# Nanobody substitutions at a helical site on a molecular chaperone

The target, a molecular chaperone, presents helices on which arginines lie among leucines and other nonpolar residues. A binder must cover the nonpolar surface while leaving those charges either paired or exposed to water.

Target sequence: MTRKTIVSTVEVLGQSDTYTLRELCERGGVNAEFIIELVSYGVIAPVEERPAHQWQFDTLALARLSRAMRLQRDLQLNLPGLAMSLDLLDEVNELRREVARLNQQLSRLIAD

Starting nanobody sequence: EVQLVESGGGLVQAGGSLRLSCVASGITVGLDMLAWYRQPPGNERDWVATILLGFTSYADSVKGRFTVSRDNAKNTLYLQMNSLEPEDTATYYCWDDYAEIWGQGTLVTVSS

The two are predicted to dock like this:
Amino acid sequence: MTRKTIVSTVEVLGQSDTYTLRELCERGGVNAEFIIELVSYGVIAPVEERPAHQWQFDTLALARLSRAMRLQRDLQLNLPGLAMSLDLLDEVNELRREVARLNQQLSRLIAD
Amino acid sequence: EVQLVESGGGLVQAGGSLRLSCVASGITVGLDMLAWYRQPPGNERDWVATILLGFTSYADSVKGRFTVSRDNAKNTLYLQMNSLEPEDTATYYCWDDYAEIWGQGTLVTVSS
Repeated sequence: MTRKTIVSTVEVLGQSDTYTLRELCERGGVNAEFIIELVSYGVIAPVEERPAHQWQFDTLALARLSRAMRLQRDLQLNLPGLAMSLDLLDEVNELRREVARLNQQLSRLIAD
Repeated sequence: EVQLVESGGGLVQAGGSLRLSCVASGITVGLDMLAWYRQPPGNERDWVATILLGFTSYADSVKGRFTVSRDNAKNTLYLQMNSLEPEDTATYYCWDDYAEIWGQGTLVTVSS
């Protein structure tokens, strides 16, 4: 069994779905001022540069929002720390995916 | 110890319904991206449904029949499965994207 059976959350949520700031606040239970601050510090980003009432967020932004809220709760990071931590975690995840690809290649070379 | 424990699987006739539960312990999962996957006999694990901050997404094969939800007070993820088909036969797993952990799985068998 390969490790590729675990599919990234971003892939399964679909990249074409977008959500407005209002939808995030109403359905996600988050404060609009908080989302605006997260955008200003680069913690999350809308799909395009627009005024806040026209923002659209894709599923990548939702995944980052979820991780940001969790990290803030668990580590009590300020907004610059959240932004840096999320960027570092993205890099770690990229490296982990590359390791998984290399291990899969090795497994094929060892197997017939 | 951080655990996810699925329950509610069993044998059901085609057209029937089941509700699966996934109870988390050792962490609070209300802010996490949570998902259901399934592994049909002899196949790889396939994505079924995801919930994030009140937003849900579903694989095409289950849209309209399955509903994912959560109860944060009980720290529990649910999958309501209606209009079950033999092709839904699989071991169902819950996944917490933040903690990067799987549950043990619960078997669902749908007989024709």

Residues are numbered sequentially along each chain, without an antibody scheme. All structures and binding outcomes here are computed, not measured. Each mutant is built on and compared with the current lead, initially the starting design.

## E100D

If the binder is edited by E100D in CDR3, it is predicted to bind about as strongly. The acidic side chain shortens by one carbon, but neither version can be placed reliably on the target, so there are no contacts to compare. The starting design remains the current lead.

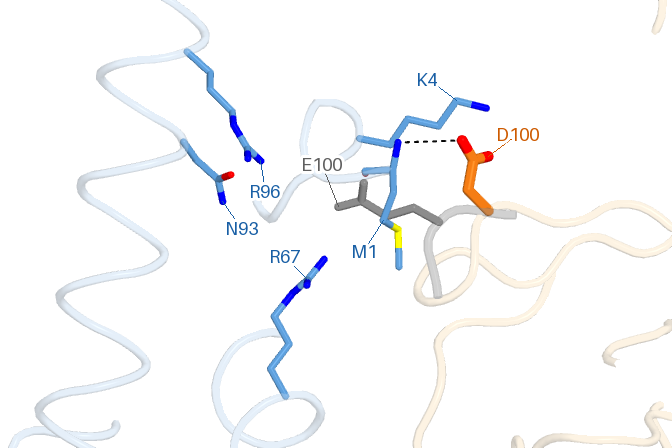
E100D is shown near target R67, N93 and R96, with the old side chain gray, the new one orange and target residues blue. Only one of the repeated predictions is pictured each time, with dashes for its possible hydrogen bonds; the discussion ignores those that don't recur across predictions.

## Y98W

Y98W in CDR3 gives a better predicted binder. A defined complex emerges, with W98 resting against target R67, R70 and L71. The indole plausibly suits this mixture of leucine and arginine, since aromatic faces can meet both hydrocarbon and positive charge. This mutant becomes the current lead.

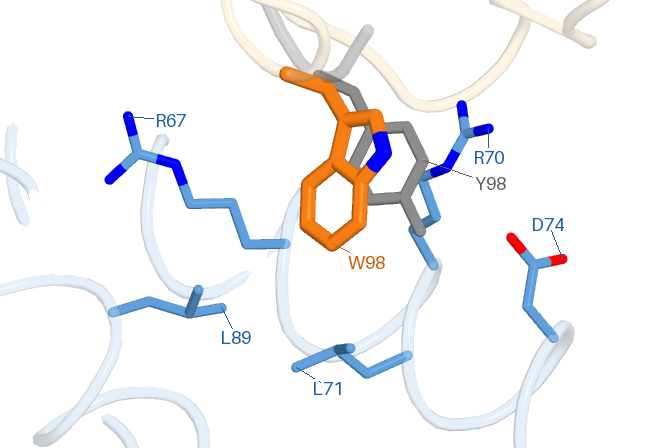
Y98W is shown with target R67, R70, L71 and L89.

## G54H

G54H in CDR2 yields a binder expected to grip the target far less firmly. G54 only grazes target R27, and with histidine no reliable complex is found. A polar imidazole may be poorly accommodated beside that arginine, although the contacts do not establish this. Glycine stays.

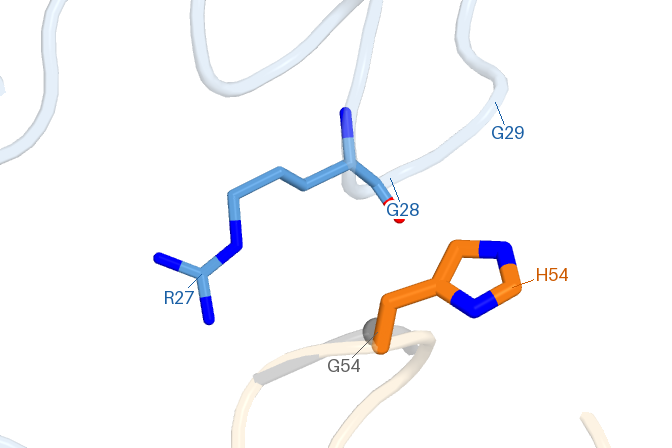
G54H is overlaid on the earlier pose, beside target R27, G28 and G29.

## T28Q and L31E

Given T28Q and L31E in CDR1, the binder is expected to bind much as before. Position 28 trades a backbone hydrogen bond to target R70 for glancing contacts. E31 keeps the contacts with target S66 and M69, but exchanges packing on R70 and R73 for a salt bridge to R73. Binder W102 also reaches target V7. Gains and losses may cancel, and neither substitution is kept.

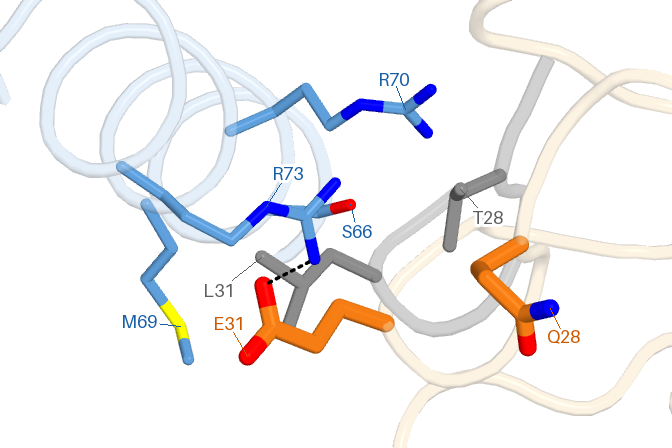
T28Q and L31E are shown with target S66, M69, R70 and R73.

## L52W, L53Q and D97W

With L52W and L53Q in CDR2 and D97W in CDR3, the complex is predicted to form far less readily. In the current lead, L52 and L53 lie against target L62 and L65 respectively, and D97 pairs with target R67. The mutant has no dependable placement and is dropped. Added bulk, added polarity or the lost charge could each be responsible.

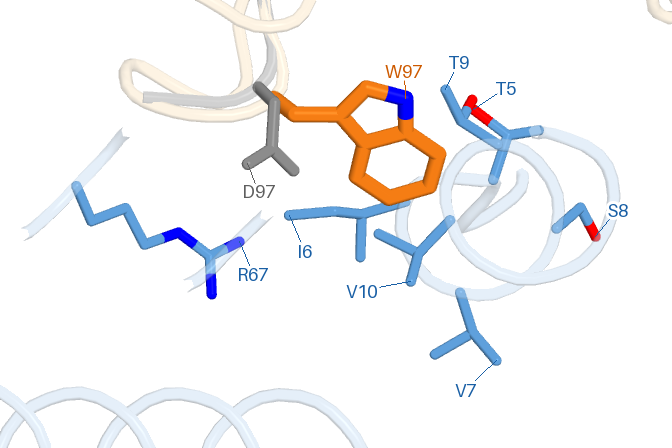
D97W is overlaid on the earlier pose, near target S8, T9 and R67.

## L52P

If the binder is edited by L52P, it is predicted to bind much less strongly. L52 contacts target L62, whereas the proline mutant finds no settled position. Proline shortens the nonpolar reach and constrains the backbone, either of which could disrupt CDR2. Leucine is retained.

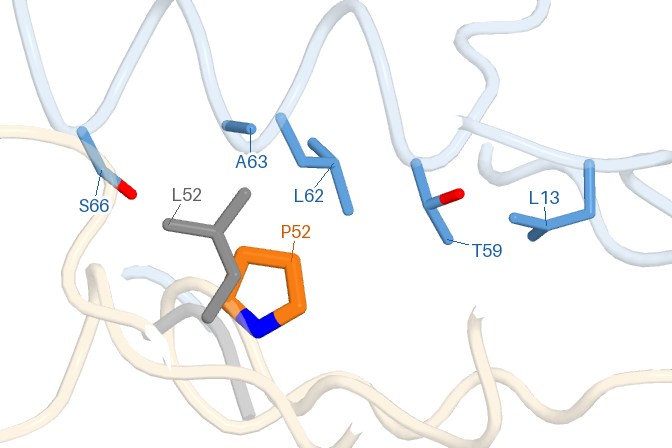
L52P is shown with target L13, L62, A63 and S66.

## E100R

E100R gives a better predicted binder. E100 merely brushes target N93 and R96, while R100 sits close to the like charge of R96. Binder L31 also loses its backbone hydrogen bond to target S66. These contacts do not explain the gain, but the mutant becomes the current lead.

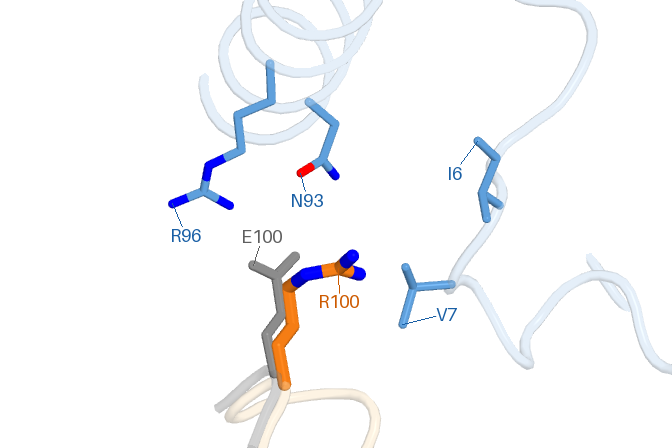
E100R is shown with target I6, V7, N93 and R96.

## W98Y

The reversion W98Y yields a binder modelled to grip the target less firmly. In the current lead, W98 covers target R67, R70, L71 and L89, whereas tyrosine keeps only R70 and L71. Its hydroxyl may be ill suited to this partly nonpolar patch. Tryptophan stays.

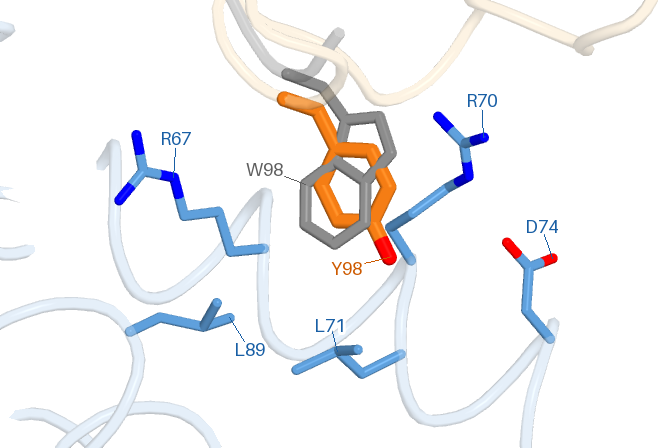
W98Y is shown with target R67, R70, L71 and L89.

## F55Y

Given F55Y in CDR2, the binder is expected to bind far worse. F55 nestles among target Y19, E23, L24, R27 and L62, and the mutant cannot be placed with confidence. Only a hydroxyl is added, which suggests that the pocket lacks either room or a hydrogen-bonding partner for it. Phenylalanine is retained.

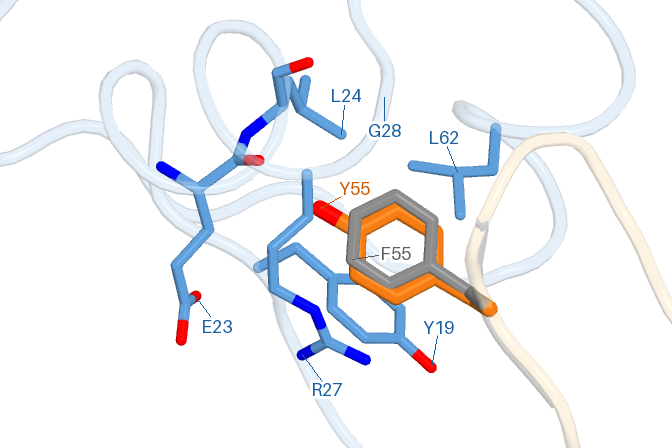
F55Y is overlaid on the earlier pose, among target Y19, E23, L24, R27 and L62.

## D32I and T50D

With D32I in CDR1 and T50D in CDR2, the complex is predicted to form much less readily. Beforehand, D32 makes a salt bridge with target R70, and T50 touches target V12. The mutant sits differently, with I32 against target N93 and D50 paired with R70. Moving the negative charge may draw the binder into a poorer orientation, although the two effects cannot be separated. Both substitutions are dropped.

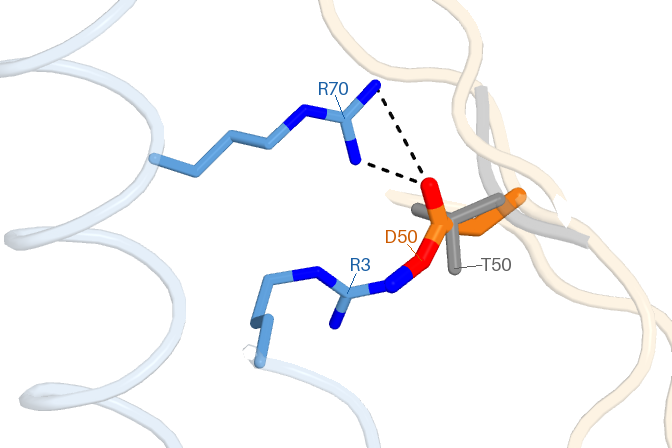
T50D is shown near target R3 and R70, with the old binder overlaid on the new pose.

## S57V

If the binder is edited by S57V in CDR2, it is predicted to bind about as strongly. A hydrogen bond to target Q15 gives way to nonpolar contact with target L13, apparently an even exchange. The current lead is unchanged.

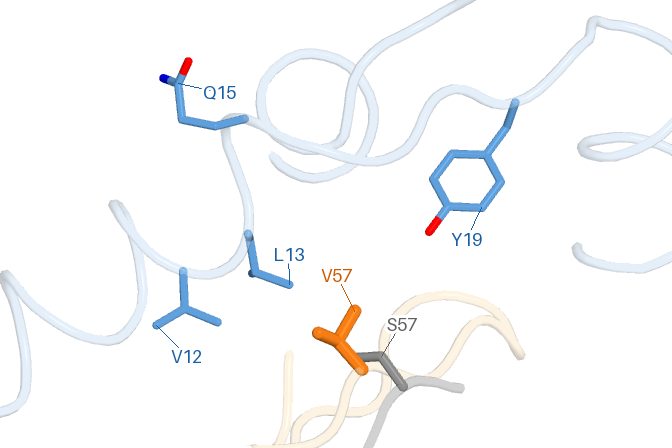
S57V is shown with target V12, L13, Q15 and Y19.

## L53R

L53R gives a far worse predicted binder. L53 now only skims target G28 and V30, yet arginine leaves no reliable complex. Such light contacts do not account for the loss; repulsion from the arginine-rich site is one possibility. Leucine stays.

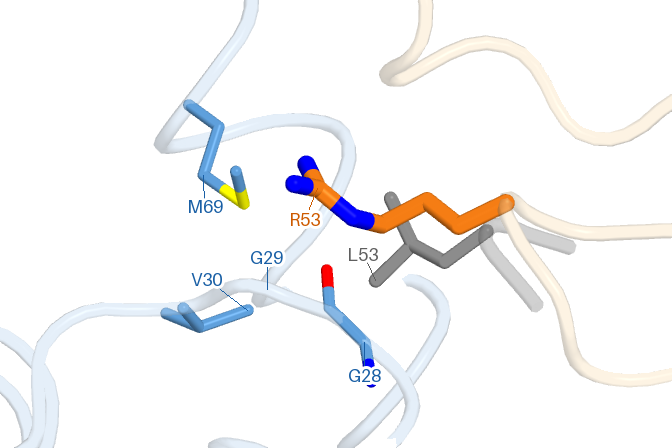
L53R is overlaid on the earlier pose, near target G28, V30 and M69.

## L52P in the presence of R100

L52P, now made in the lead carrying R100, yields a binder expected to grip far less firmly. Here L52 lies against target L62, A63 and S66, and proline again leaves the placement uncertain. The repeat supports a need for leucine's packing or backbone geometry, and the mutant is set aside.

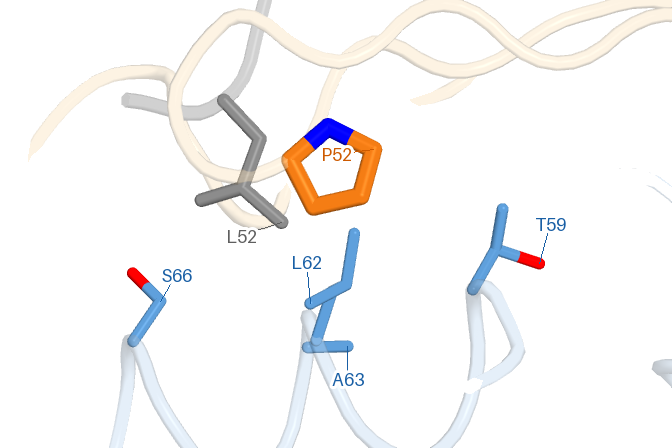
L52P is shown with target T59, L62, A63 and S66.

## L52D, S57R and D97K

Given L52D, S57R and D97K, the binder is predicted to bind far worse, and no dependable complex results. L52D puts charge into the contact with target L62 and A63, while S57R replaces the hydrogen-bonding partner of target Q15. D97K reverses the charge of a residue bonded to target T9 and R67. Any of these could contribute, and none is kept.

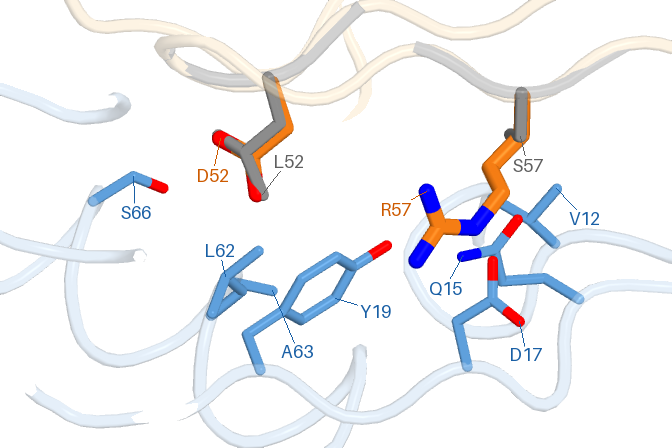
L52D and S57R are overlaid on the earlier pose, near target Q15, Y19, L62 and A63.

## L53K

With L53K, the modelled complex forms much less readily. Leucine lightly touches target G28 and V30, whereas the lysine mutant has no trustworthy placement. The resemblance to L53R suggests that positive charge is unwelcome here. The current lead stands.

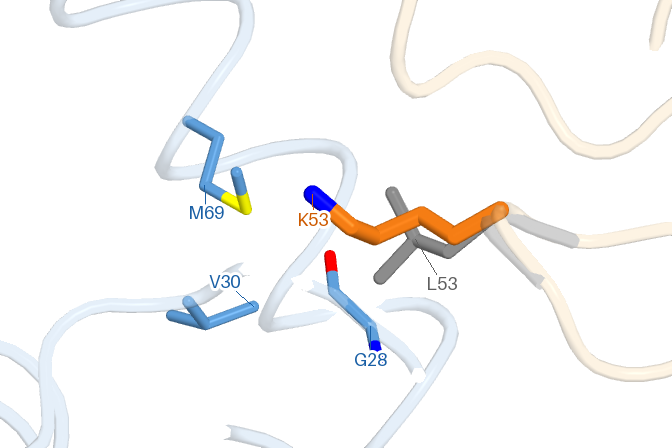
L53K is overlaid on the earlier pose, near target G28, V30 and M69.

## T28D and S57F

If the binder is edited by T28D and S57F, it is predicted to bind more strongly. Position 28 exchanges its backbone hydrogen bond to target R70 for packing and a salt bridge with target R73. Position 57 gives up its bond to target Q15 and lays a ring against target Y19 and T59. Elsewhere, binder L31 regains its bond to target S66, and R100 packs against target R96. Either substitution may drive the gain, and both enter the current lead.

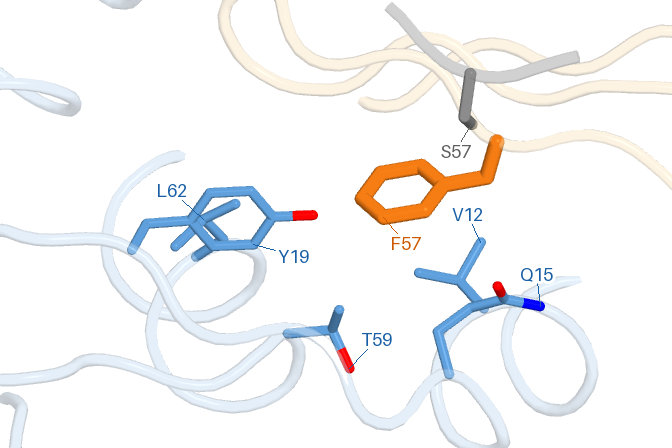
S57F is shown with target Q15, Y19 and T59.

## G54F

G54F brings essentially no change in predicted binding. A backbone hydrogen bond to target R27 is replaced by ring contact with target R27 and G28, while binder R100 loses its packing on target R96. Bulk alone is therefore unlikely to explain G54H, although that mutant had a different background. Glycine is retained.

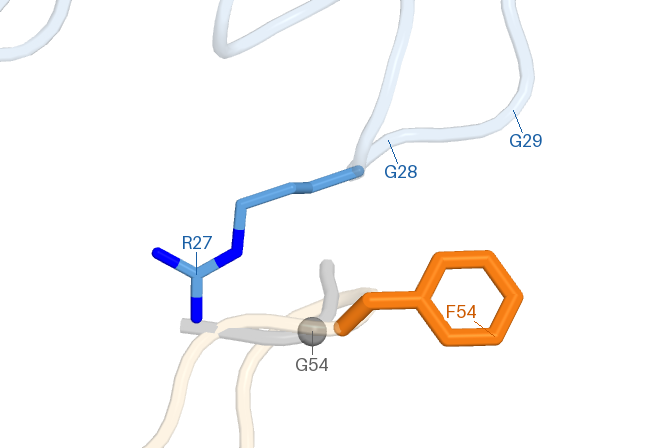
G54F is shown with target R27, G28 and G29.

## G30Q, L31F and W98F

G30Q and L31F in CDR1, together with W98F in CDR3, yield a binder expected to grip more firmly. Q30 brushes target G28 and G29, where glycine makes no steady contact. F31 keeps target S66 and M69 but leaves R70 and R73. F98 preserves tryptophan's contacts with target R67, R70 and L71 and also reaches L89.

The salt bridge to target R73 passes from binder D28 to D32, which also gains packing on target R70, and binder M33 adds a backbone hydrogen bond to target S66. CDR1 may be better seated, but no single substitution can be credited. All three are kept.

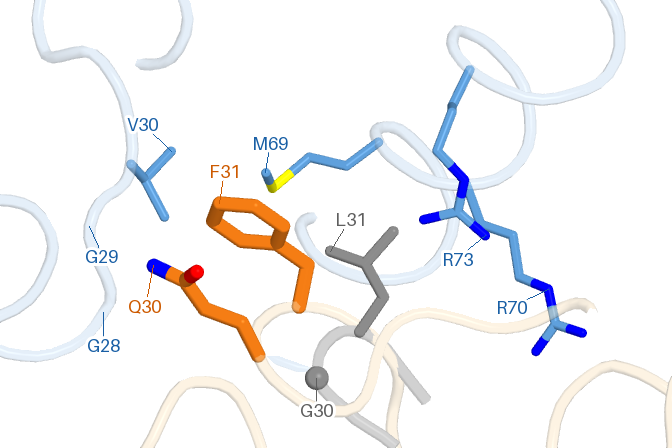
G30Q and L31F are shown with target G28, G29, M69, R70 and R73.

## The best design and what the target favors

Best design overall: EVQLVESGGGLVQAGGSLRLSCVASGIDVQFDMLAWYRQPPGNERDWVATILLGFTFYADSVKGRFTVSRDNAKNTLYLQMNSLEPEDTATYYCWDDFARIWGQGTLVTVSS

It carries T28D, G30Q, L31F, S57F, Y98F and E100R. Its interface is modelled with confidence, and it is predicted to bind far better than the starting design.

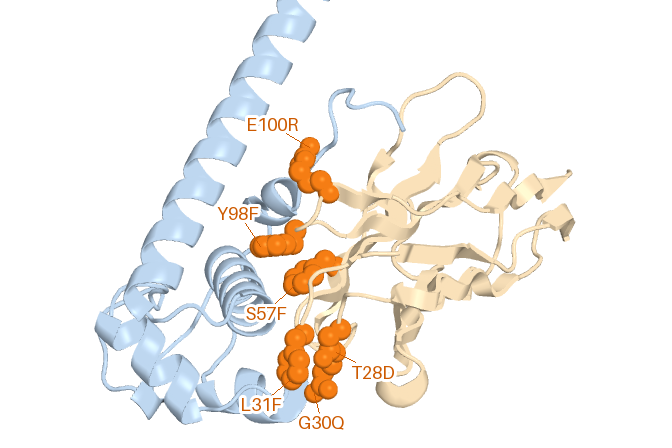
The whole complex is shown with the target pale blue, the binder pale orange and side chains that differ from the start as orange spheres.

The predictions favor aromatic rings without hydroxyls at two binder positions: phenylalanine at 55, in the pocket around target L24 and L62, and tryptophan or phenylalanine at 98, beside target L71 and L89. Leucines at 52 and 53 cover the target helix from L62 to S66. Phenylalanines at 31 and 57 also fit, although both are tested only alongside other substitutions.

Around these nonpolar contacts, the models favor acids facing arginines: binder D32 with target R70 and R73, D96 with R70, and D97 with R67. Arginine at binder position 100 is an unexplained exception. The framework also contributes, with E44, W47, W95 and W102 engaging the target's N-terminal segment.

The predictions disfavor proline at 52, positive charge at 53, histidine at 54 and tyrosine at 55 or 98. Removing the acids at 32 or 97 also appears risky, though that evidence comes only from combined substitutions.